Student: The target is a CARD domain-containing protein from Percomorphaceae, with this sequence: MSRLLTVRSQFIERVSEPVLNKLLDKLLQQRVINDQEMESVRSQQSRADKARDVMDTVRRKGREARLLLIAALCEEDRCLSTELNLNEDRLGKSL

The starting design is a nanobody: QVQLVESGGGLVQPGRSLRLSCAASGYLVSLLSMAWYRQAPGKQRELVASITSRGSTKYADSVKGRFTISRDNGKNTVYLQMNSLKPEDTAVYYCNVRYIDYWGQGTQVTVSS

Predicted starting complex, target first:
């Protein structure tokens, strides 16, 4: 089960637009998303629709993309990532 | 694909220094939090040091004042400078993209007279 699917609705409801912009910049710089996908997200009219588009685009791209979004959220919004139980340090159990 | 490769481990006498390197590929070390963990035989892996994208650092109490985490964004590399090494620091040291399951293979540090 993807950790992102588990938290999808709370991410969409709670992520702020400033945090979304920072996530998008990092995802583009890491090449998780491309310019076309960035433009698609930015064309959404509401914050919630932007958050939904980012989440679902990343989920479609596979495990590496999903992990990089989790790491980025933990970096950019410690409060939200803590409440979603995403910022737990990994102790090597699934290596 | 993200890869992390640790280097710089070895056998050293107590009181000496080592610098570990973590070279990353497929991933920019400047954008996310990076961490060093260590694991001694029969023990759980423990966090040693972390650095955020903004450069803020944290350390385990047992290494505070002796170890320094740093980052060279031009070389896409994270370092752990380990000074005043003690036998208790003996462990395999791992580089990690914090909060997710991207780990290097580890580098052995042995502090022994």
């Amino acid at each position: 089960m993807s950790r992102l699917l588990t938290v999808r609705s709370q991410f969409i409801e709670r992520v702020s637009e400033p945090v979304l912009n920072k996530l998008l910049d990092k995802l583009l710089q890491q090449r998780v998303i491309n310019d076309q996908e960035m433009e698609s997200v930015r064309s959404q009219q509401s914050r919630a629709d932007k958050a939904r588009d980012v989440m679902d685009t990343v989920r479609r791209k596979g495990r590496e993309a999903r992990l990089l979004l989790i790491a980025a959220l933990c970096e950019e919004d410690r409060c939200l990532s803590t409440e979603l139980n995403l910022n737990e340090d990994r102790l090597g159990k699934s290596l | 694909q993200v890869q992390l490769v640790e280097s710089g481990g070895g056998l050293v006498q107590p009181g000496r220094s080592l610098r570990l390197s973590c070279a990353a590929s497929g991933y920019l070390v400047s954008l996310l939090s990076m961490a060093w963990y260590r694991q001694a035989p029969g023990k759980q892996r423990e966090l040693v040091a972390s650095i955020t994208s903004r450069g803020s650092t944290k350390y385990a109490d047992s290494v505070k004042g002796r170890f320094t985490i740093s980052r060279d964004n031009g070389k896409n590399t994270v370092y752990l400078q380990m000074n005043s090494l003690k036998p208790e620091d003996t462990a395999v040291y791992y580089c990690n993209v914090r909060y997710i399951d991207y780990w290097g293979q580890g580098t052995q540090v042995t502090v022994s007279s």

How does it sit?

Tutor: Every structure and binding effect here is computed, not measured. Numbering runs sequentially along each chain, not by an antibody scheme. The binder's CDR1 lies against target K26, Q29, Q30, L68, A71 and A72, while binder S33 and S53 hydrogen-bond to target E75. CDR3 stretches from the helix carrying target L67 and C74 to the loop around D89, which framework Y37 also touches. Each variant is built on and compared with the template, the best design so far.

Student: Estimate whether S53G improves, impairs or maintains binding.

Tutor: It likely impairs it, by prediction. Binder S53, in CDR2, packs against target E75 and hydrogen-bonds to it through both backbone and side chain. Glycine lacks the hydroxyl and makes loops more flexible. The variant has no reliable pose, so losing that grip is only an inferred cause.

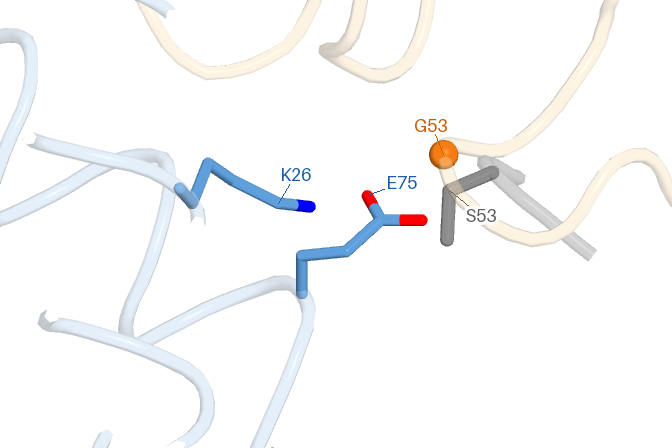
Binder change S53G near target K26 and E75, with the old side chain gray, the new one orange and target residues blue. Throughout, dashed lines are the polar contacts of just the one model drawn; the text follows the consensus of the predictions, so the two can differ.

Student: Y99N: good idea or bad idea for binding?

Tutor: Bad idea; predicted binding drops. Binder Y99, in CDR3, rests against target C74, N87 and D89, bridging helix and loop. Asparagine is probably too small for that, though its placement is too uncertain to tell.

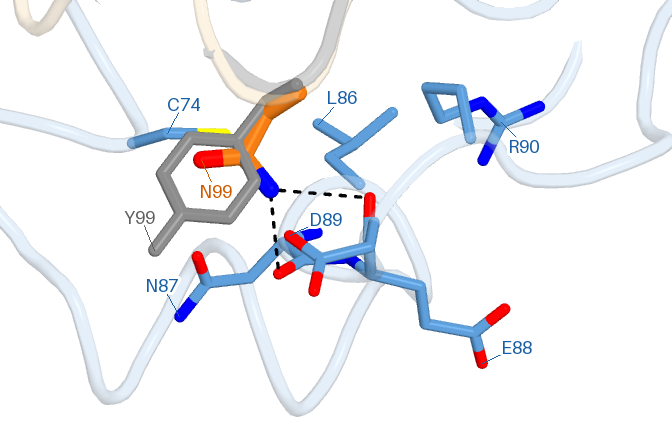
Binder change Y99N with target C74, N87 and D89.

Student: Does binding get worse or better with I100L?

Tutor: Most likely neither, as modelled, so the template stands. Binder I100 sits on the hydrophobic patch of target L67, I70 and A71. Leucine keeps L67 and A71, and the pose shifts, with CDR1 trading some contacts for others. The patch seems to accept either shape.

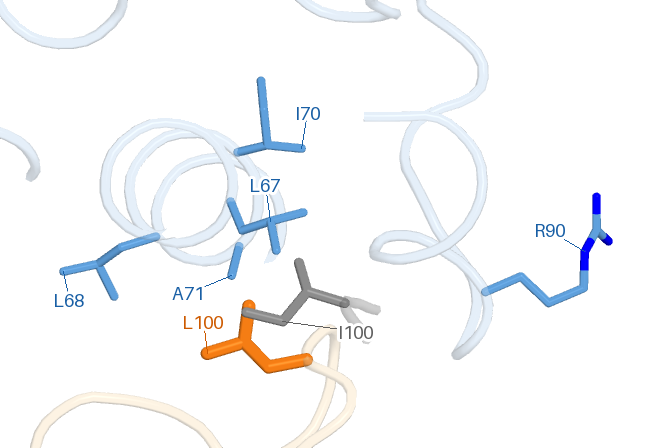
Binder change I100L with target L67, I70 and A71.

Student: Is the Y102R variant a stronger binder?

Tutor: Yes, it is predicted to be stronger, and it becomes the template. In CDR3, tyrosine packs on target L67, whereas arginine forms a salt bridge with target E64, despite the like charge of R63 nearby. Binder Y27 also gains a hydrogen bond to E64 while other CDR1 packing is lost, so the bridge may not be the whole cause.

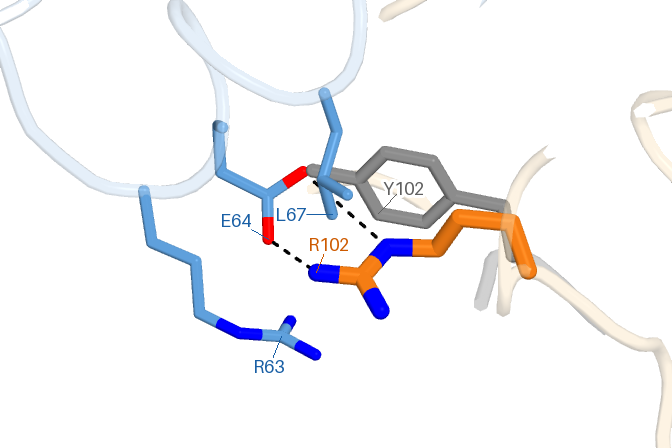
Binder change Y102R with target R63, E64 and L67.

Student: Is D101L better, worse or the same as the template?

Tutor: Worse, in the prediction. Binder D101 now only grazes target R63, R90, S94 and L95. Leucine packs on R90, but polar links to target E64, K26 and E76 vanish elsewhere. Aspartate may suit the nearby arginines or help shape CDR3.

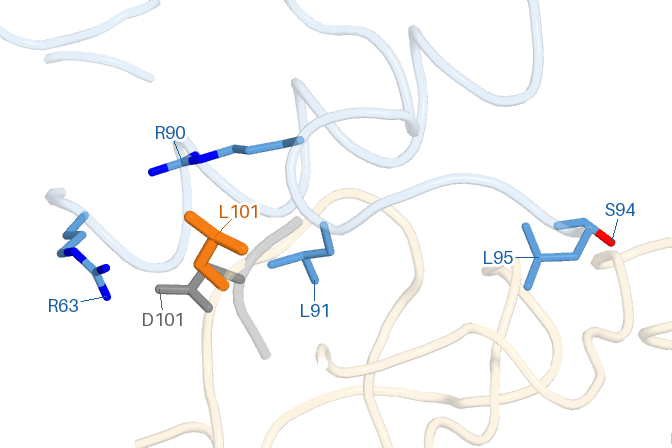
Binder change D101L with target R63, R90, S94 and L95.

Student: What does R102T do to binding?

Tutor: It likely maintains predicted binding, and the template keeps arginine. Threonine gives up the salt bridge to target E64 and makes no lasting contact, while binder V2 gains packing on E64. The bridge therefore looks dispensable, perhaps because it is offset by repulsion from target R63.

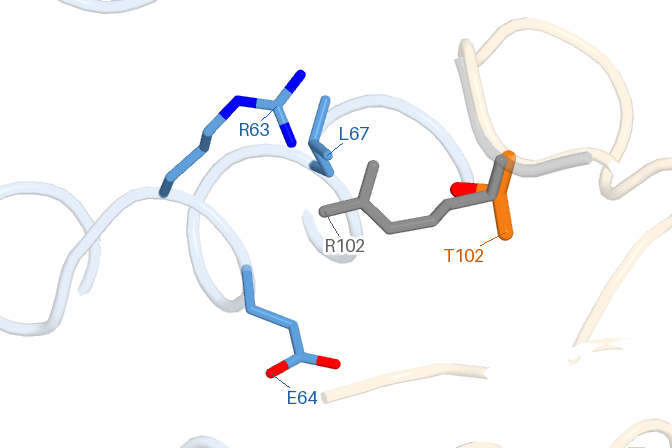
Binder change R102T with target R63, E64 and L67.

Student: Is Y99I a good idea or a bad one?

Tutor: A bad one; modelled binding falls sharply. The template's tyrosine packs on target C74, and with isoleucine no dependable pose emerges. Hydrophobicity alone seems insufficient: a short, branched side chain lacks the ring's reach and flat face.

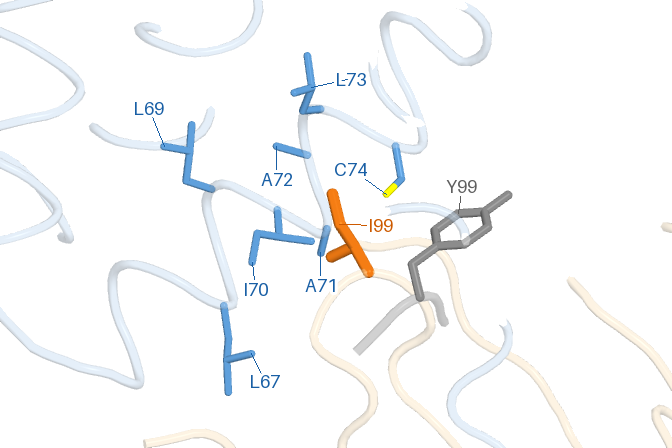
Binder change Y99I, laid onto the template's pose, with target I70, A71 and C74.

Student: Can you tell me whether L32F makes binding worse or better?

Tutor: Better, the predictions say, and it joins the template. Binder L32, in CDR1, only brushes target Q30, L68, A71 and E75. Phenylalanine packs on Q30, L68, A71 and A72, plausibly filling space left beside the small alanines. Binder G26 and Y27 also gain contacts with Q30, although a few contacts go elsewhere.

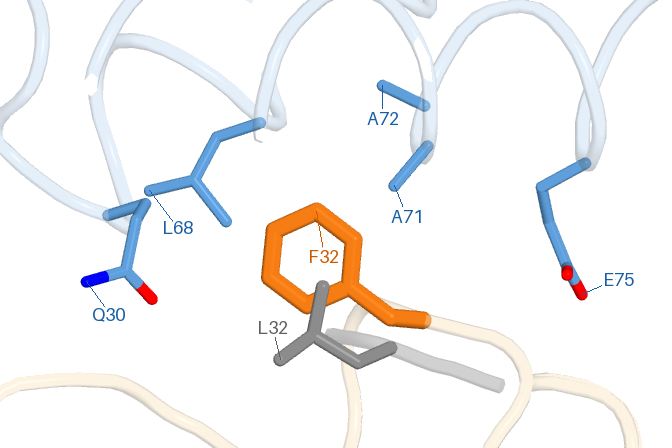
Binder change L32F with target Q30, L68, A71 and A72.

Student: Does going back with R102Y give a stronger binder?

Tutor: No, it is expected to bind about as well, so arginine stays. Tyrosine swaps the salt bridge to target E64 for packing on L67, and binder I100 gains packing on target I70 and A71. With F32 present, arginine's earlier advantage no longer shows.

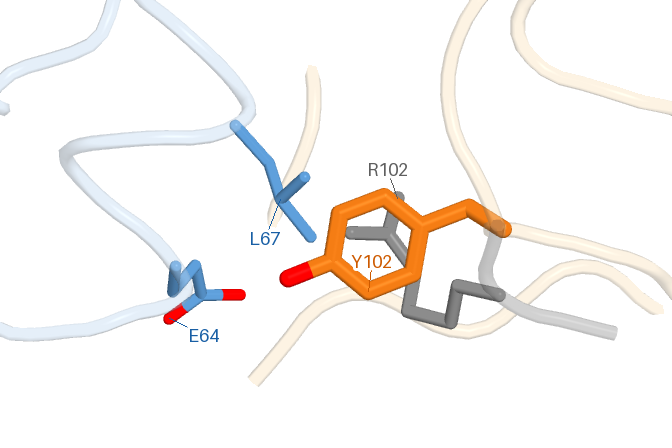
Binder change R102Y with target E64 and L67.

Student: How does L28G compare with the template?

Tutor: It is predicted to be far worse. Binder L28 hydrogen-bonds through its backbone to target Q30. Glycine still bonds to Q30, but the pose shifts, and binder G26 loses its own bond to that residue. Leucine may hold CDR1 in a shape that flexible glycine cannot maintain.

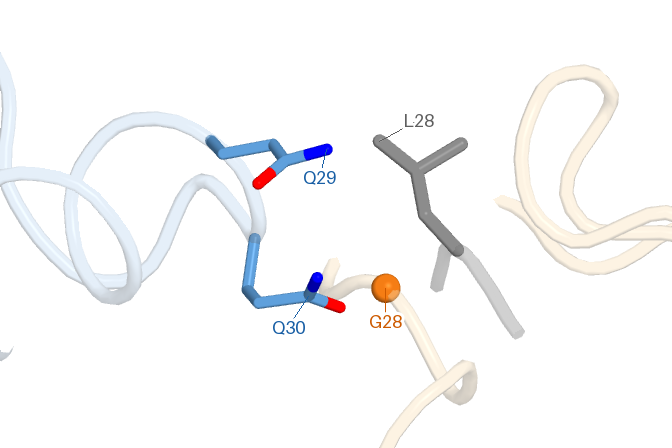
Binder change L28G with target Q29 and Q30.

Student: Estimate the effect of R54K on binding.

Tutor: Predicted binding is likely maintained, and the template is unchanged. Binder R54, in CDR2, lies near the like charge of target K22. Lysine stays positive and makes only glancing contact with target E75, so little seems gained or lost.

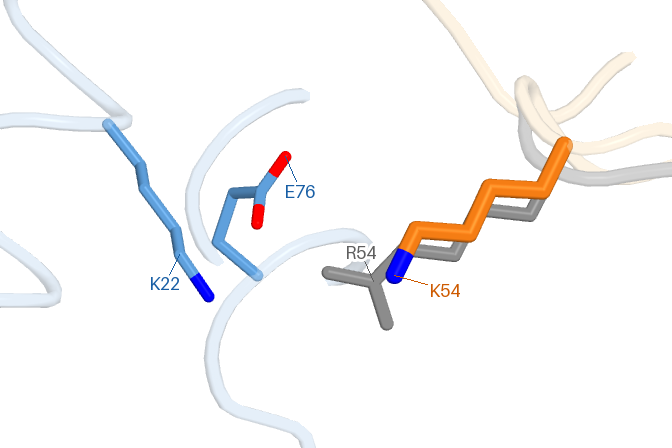
Binder change R54K with target K22 and E76.

Student: Y99Q: good idea or bad?

Tutor: Bad; computed binding drops steeply. Tyrosine spans target C74, N87, E88 and D89, but glutamine touches only the helix, at I70, A71 and C74. The pose shifts, and binder Y37 and R98 lose their bonds to D89. The ring appears to secure the binder against that loop.

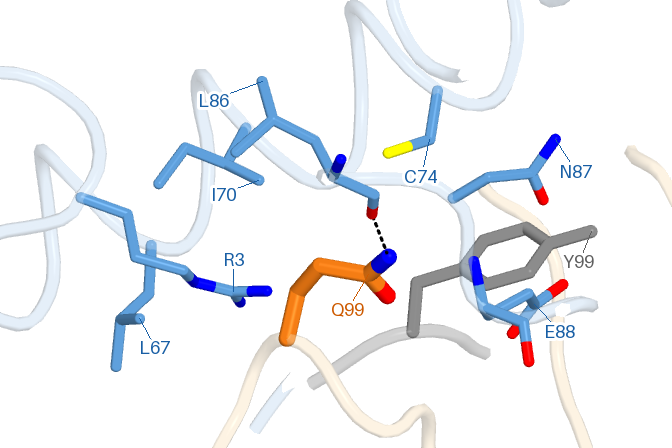
Binder change Y99Q with target I70, C74, N87 and E88.

Student: Is binding worse or better with R98E?

Tutor: Most likely worse, as modelled. Binder R98, in CDR3, packs on target D89 and forms a salt bridge with it. Glutamate, which should repel D89, merely skims target A71, and binder Y37 loses its hydrogen bond to D89 too.

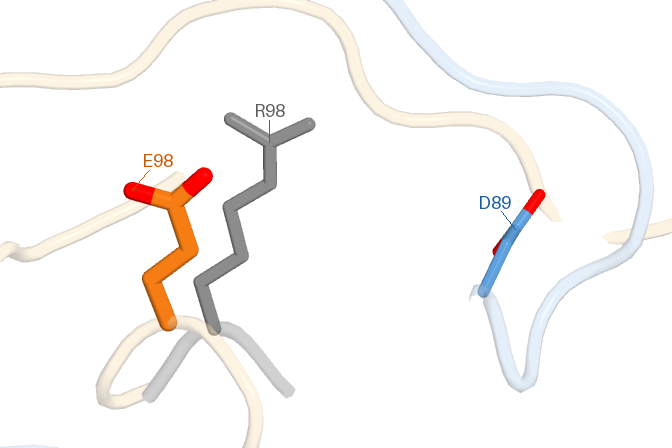
Binder change R98E with target D89.

Student: Is R98L a stronger binder?

Tutor: No, it is predicted to be weaker. Leucine loses the bridge to target D89 and finds no consistent contact. Since it is uncharged, the missing attraction appears costly even without repulsion.

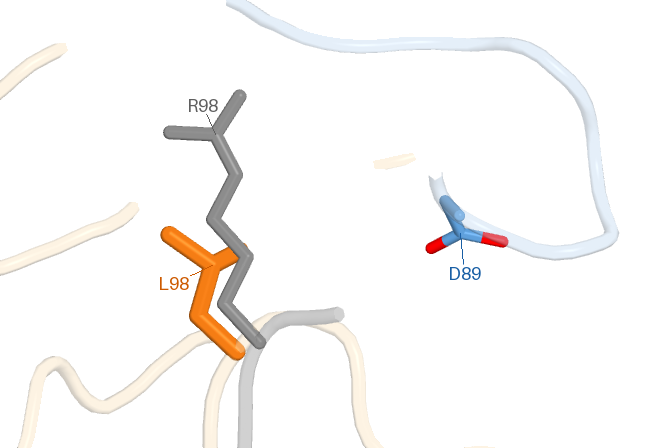
Binder change R98L with target D89.

Student: Is R98K better, worse or the same as the template?

Tutor: Worse, by prediction. Lysine keeps the charge but makes no bridge to target D89 and scarcely meets A71. Binder Y37 again loses its bond to D89. The site probably needs arginine's longer reach and its flat guanidinium group, which pairs well with a carboxylate.

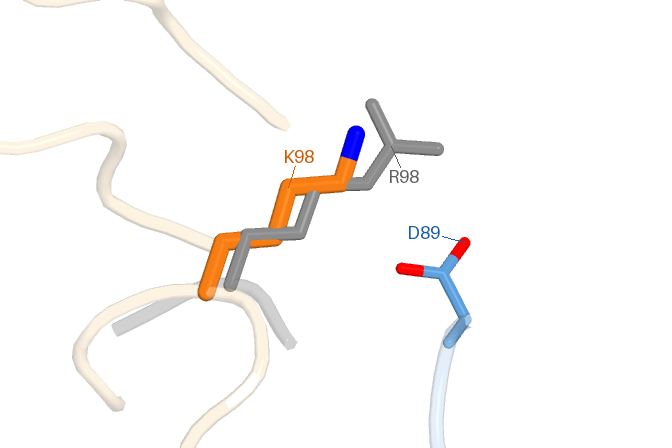
Binder change R98K with target D89.

Student: Does Y27L improve, impair or maintain binding?

Tutor: It likely improves predicted binding, and it enters the template. Binder Y27 packs on target Q30, whereas leucine only lightly touches Q30 and L68, so its own contacts don't explain the gain. The smaller side chain may let the binder settle differently: V2 and S53 gain hydrogen bonds to target E64 and K26, and Y99 gains packing on E75, though F32 and S53 each lose some packing.

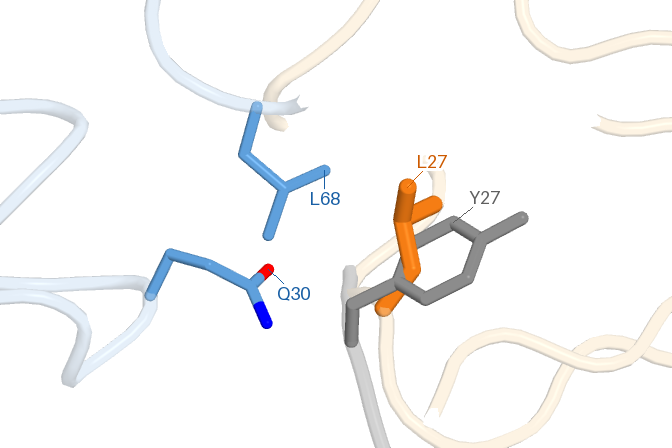
Binder change Y27L with target Q30 and L68.

Student: Y99R: good idea or bad idea?

Tutor: Bad idea; expected binding falls a long way. Tyrosine now packs on target C74, E75, R78 and N87, with a backbone hydrogen bond to E88. Arginine keeps only packing on C74 and E88. Even beside acidic residues, a long, charged chain seems a poor substitute for the ring.

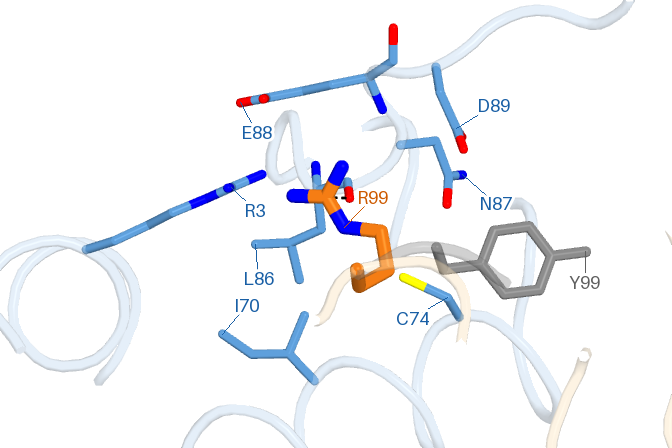
Binder change Y99R with target C74, N87, E88 and D89.

Student: Which design is best overall?

Tutor: The one carrying Y102R, L32F and Y27L. It is predicted to bind far better than the start, with a confidently modelled interface. Its sequence is: QVQLVESGGGLVQPGRSLRLSCAASGLLVSLFSMAWYRQAPGKQRELVASITSRGSTKYADSVKGRFTISRDNGKNTVYLQMNSLKPEDTAVYYCNVRYIDRWGQGTQVTVSS

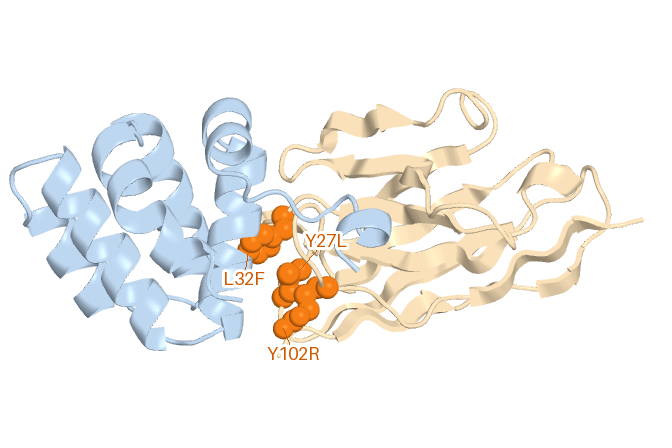
The final complex, with the target pale blue, the binder pale orange and the side chains changed by Y27L, L32F and Y102R as orange spheres.

Student: What does this target want from a binder?

Tutor: The predictions favor tyrosine at binder position 99, spanning target C74 and the loop around N87, and arginine at 98, paired with target D89. They favor serine at 53 against target E75, and a large aromatic ring at 32 over target Q30, L68 and A71. Leucine does better than tyrosine at binder 27, while leucine at 28 and aspartate at 101 are worth keeping.

There is more freedom elsewhere in the binder. Position 100 takes isoleucine or leucine against target L67 and A71, and 54 takes arginine or lysine. Arginine at 102 helps initially, but threonine and tyrosine each match it in later comparisons.

The predictions argue against glycine at binder 28 or 53, leucine at 101, any of the tested replacements for Y99, and swapping R98 even for lysine.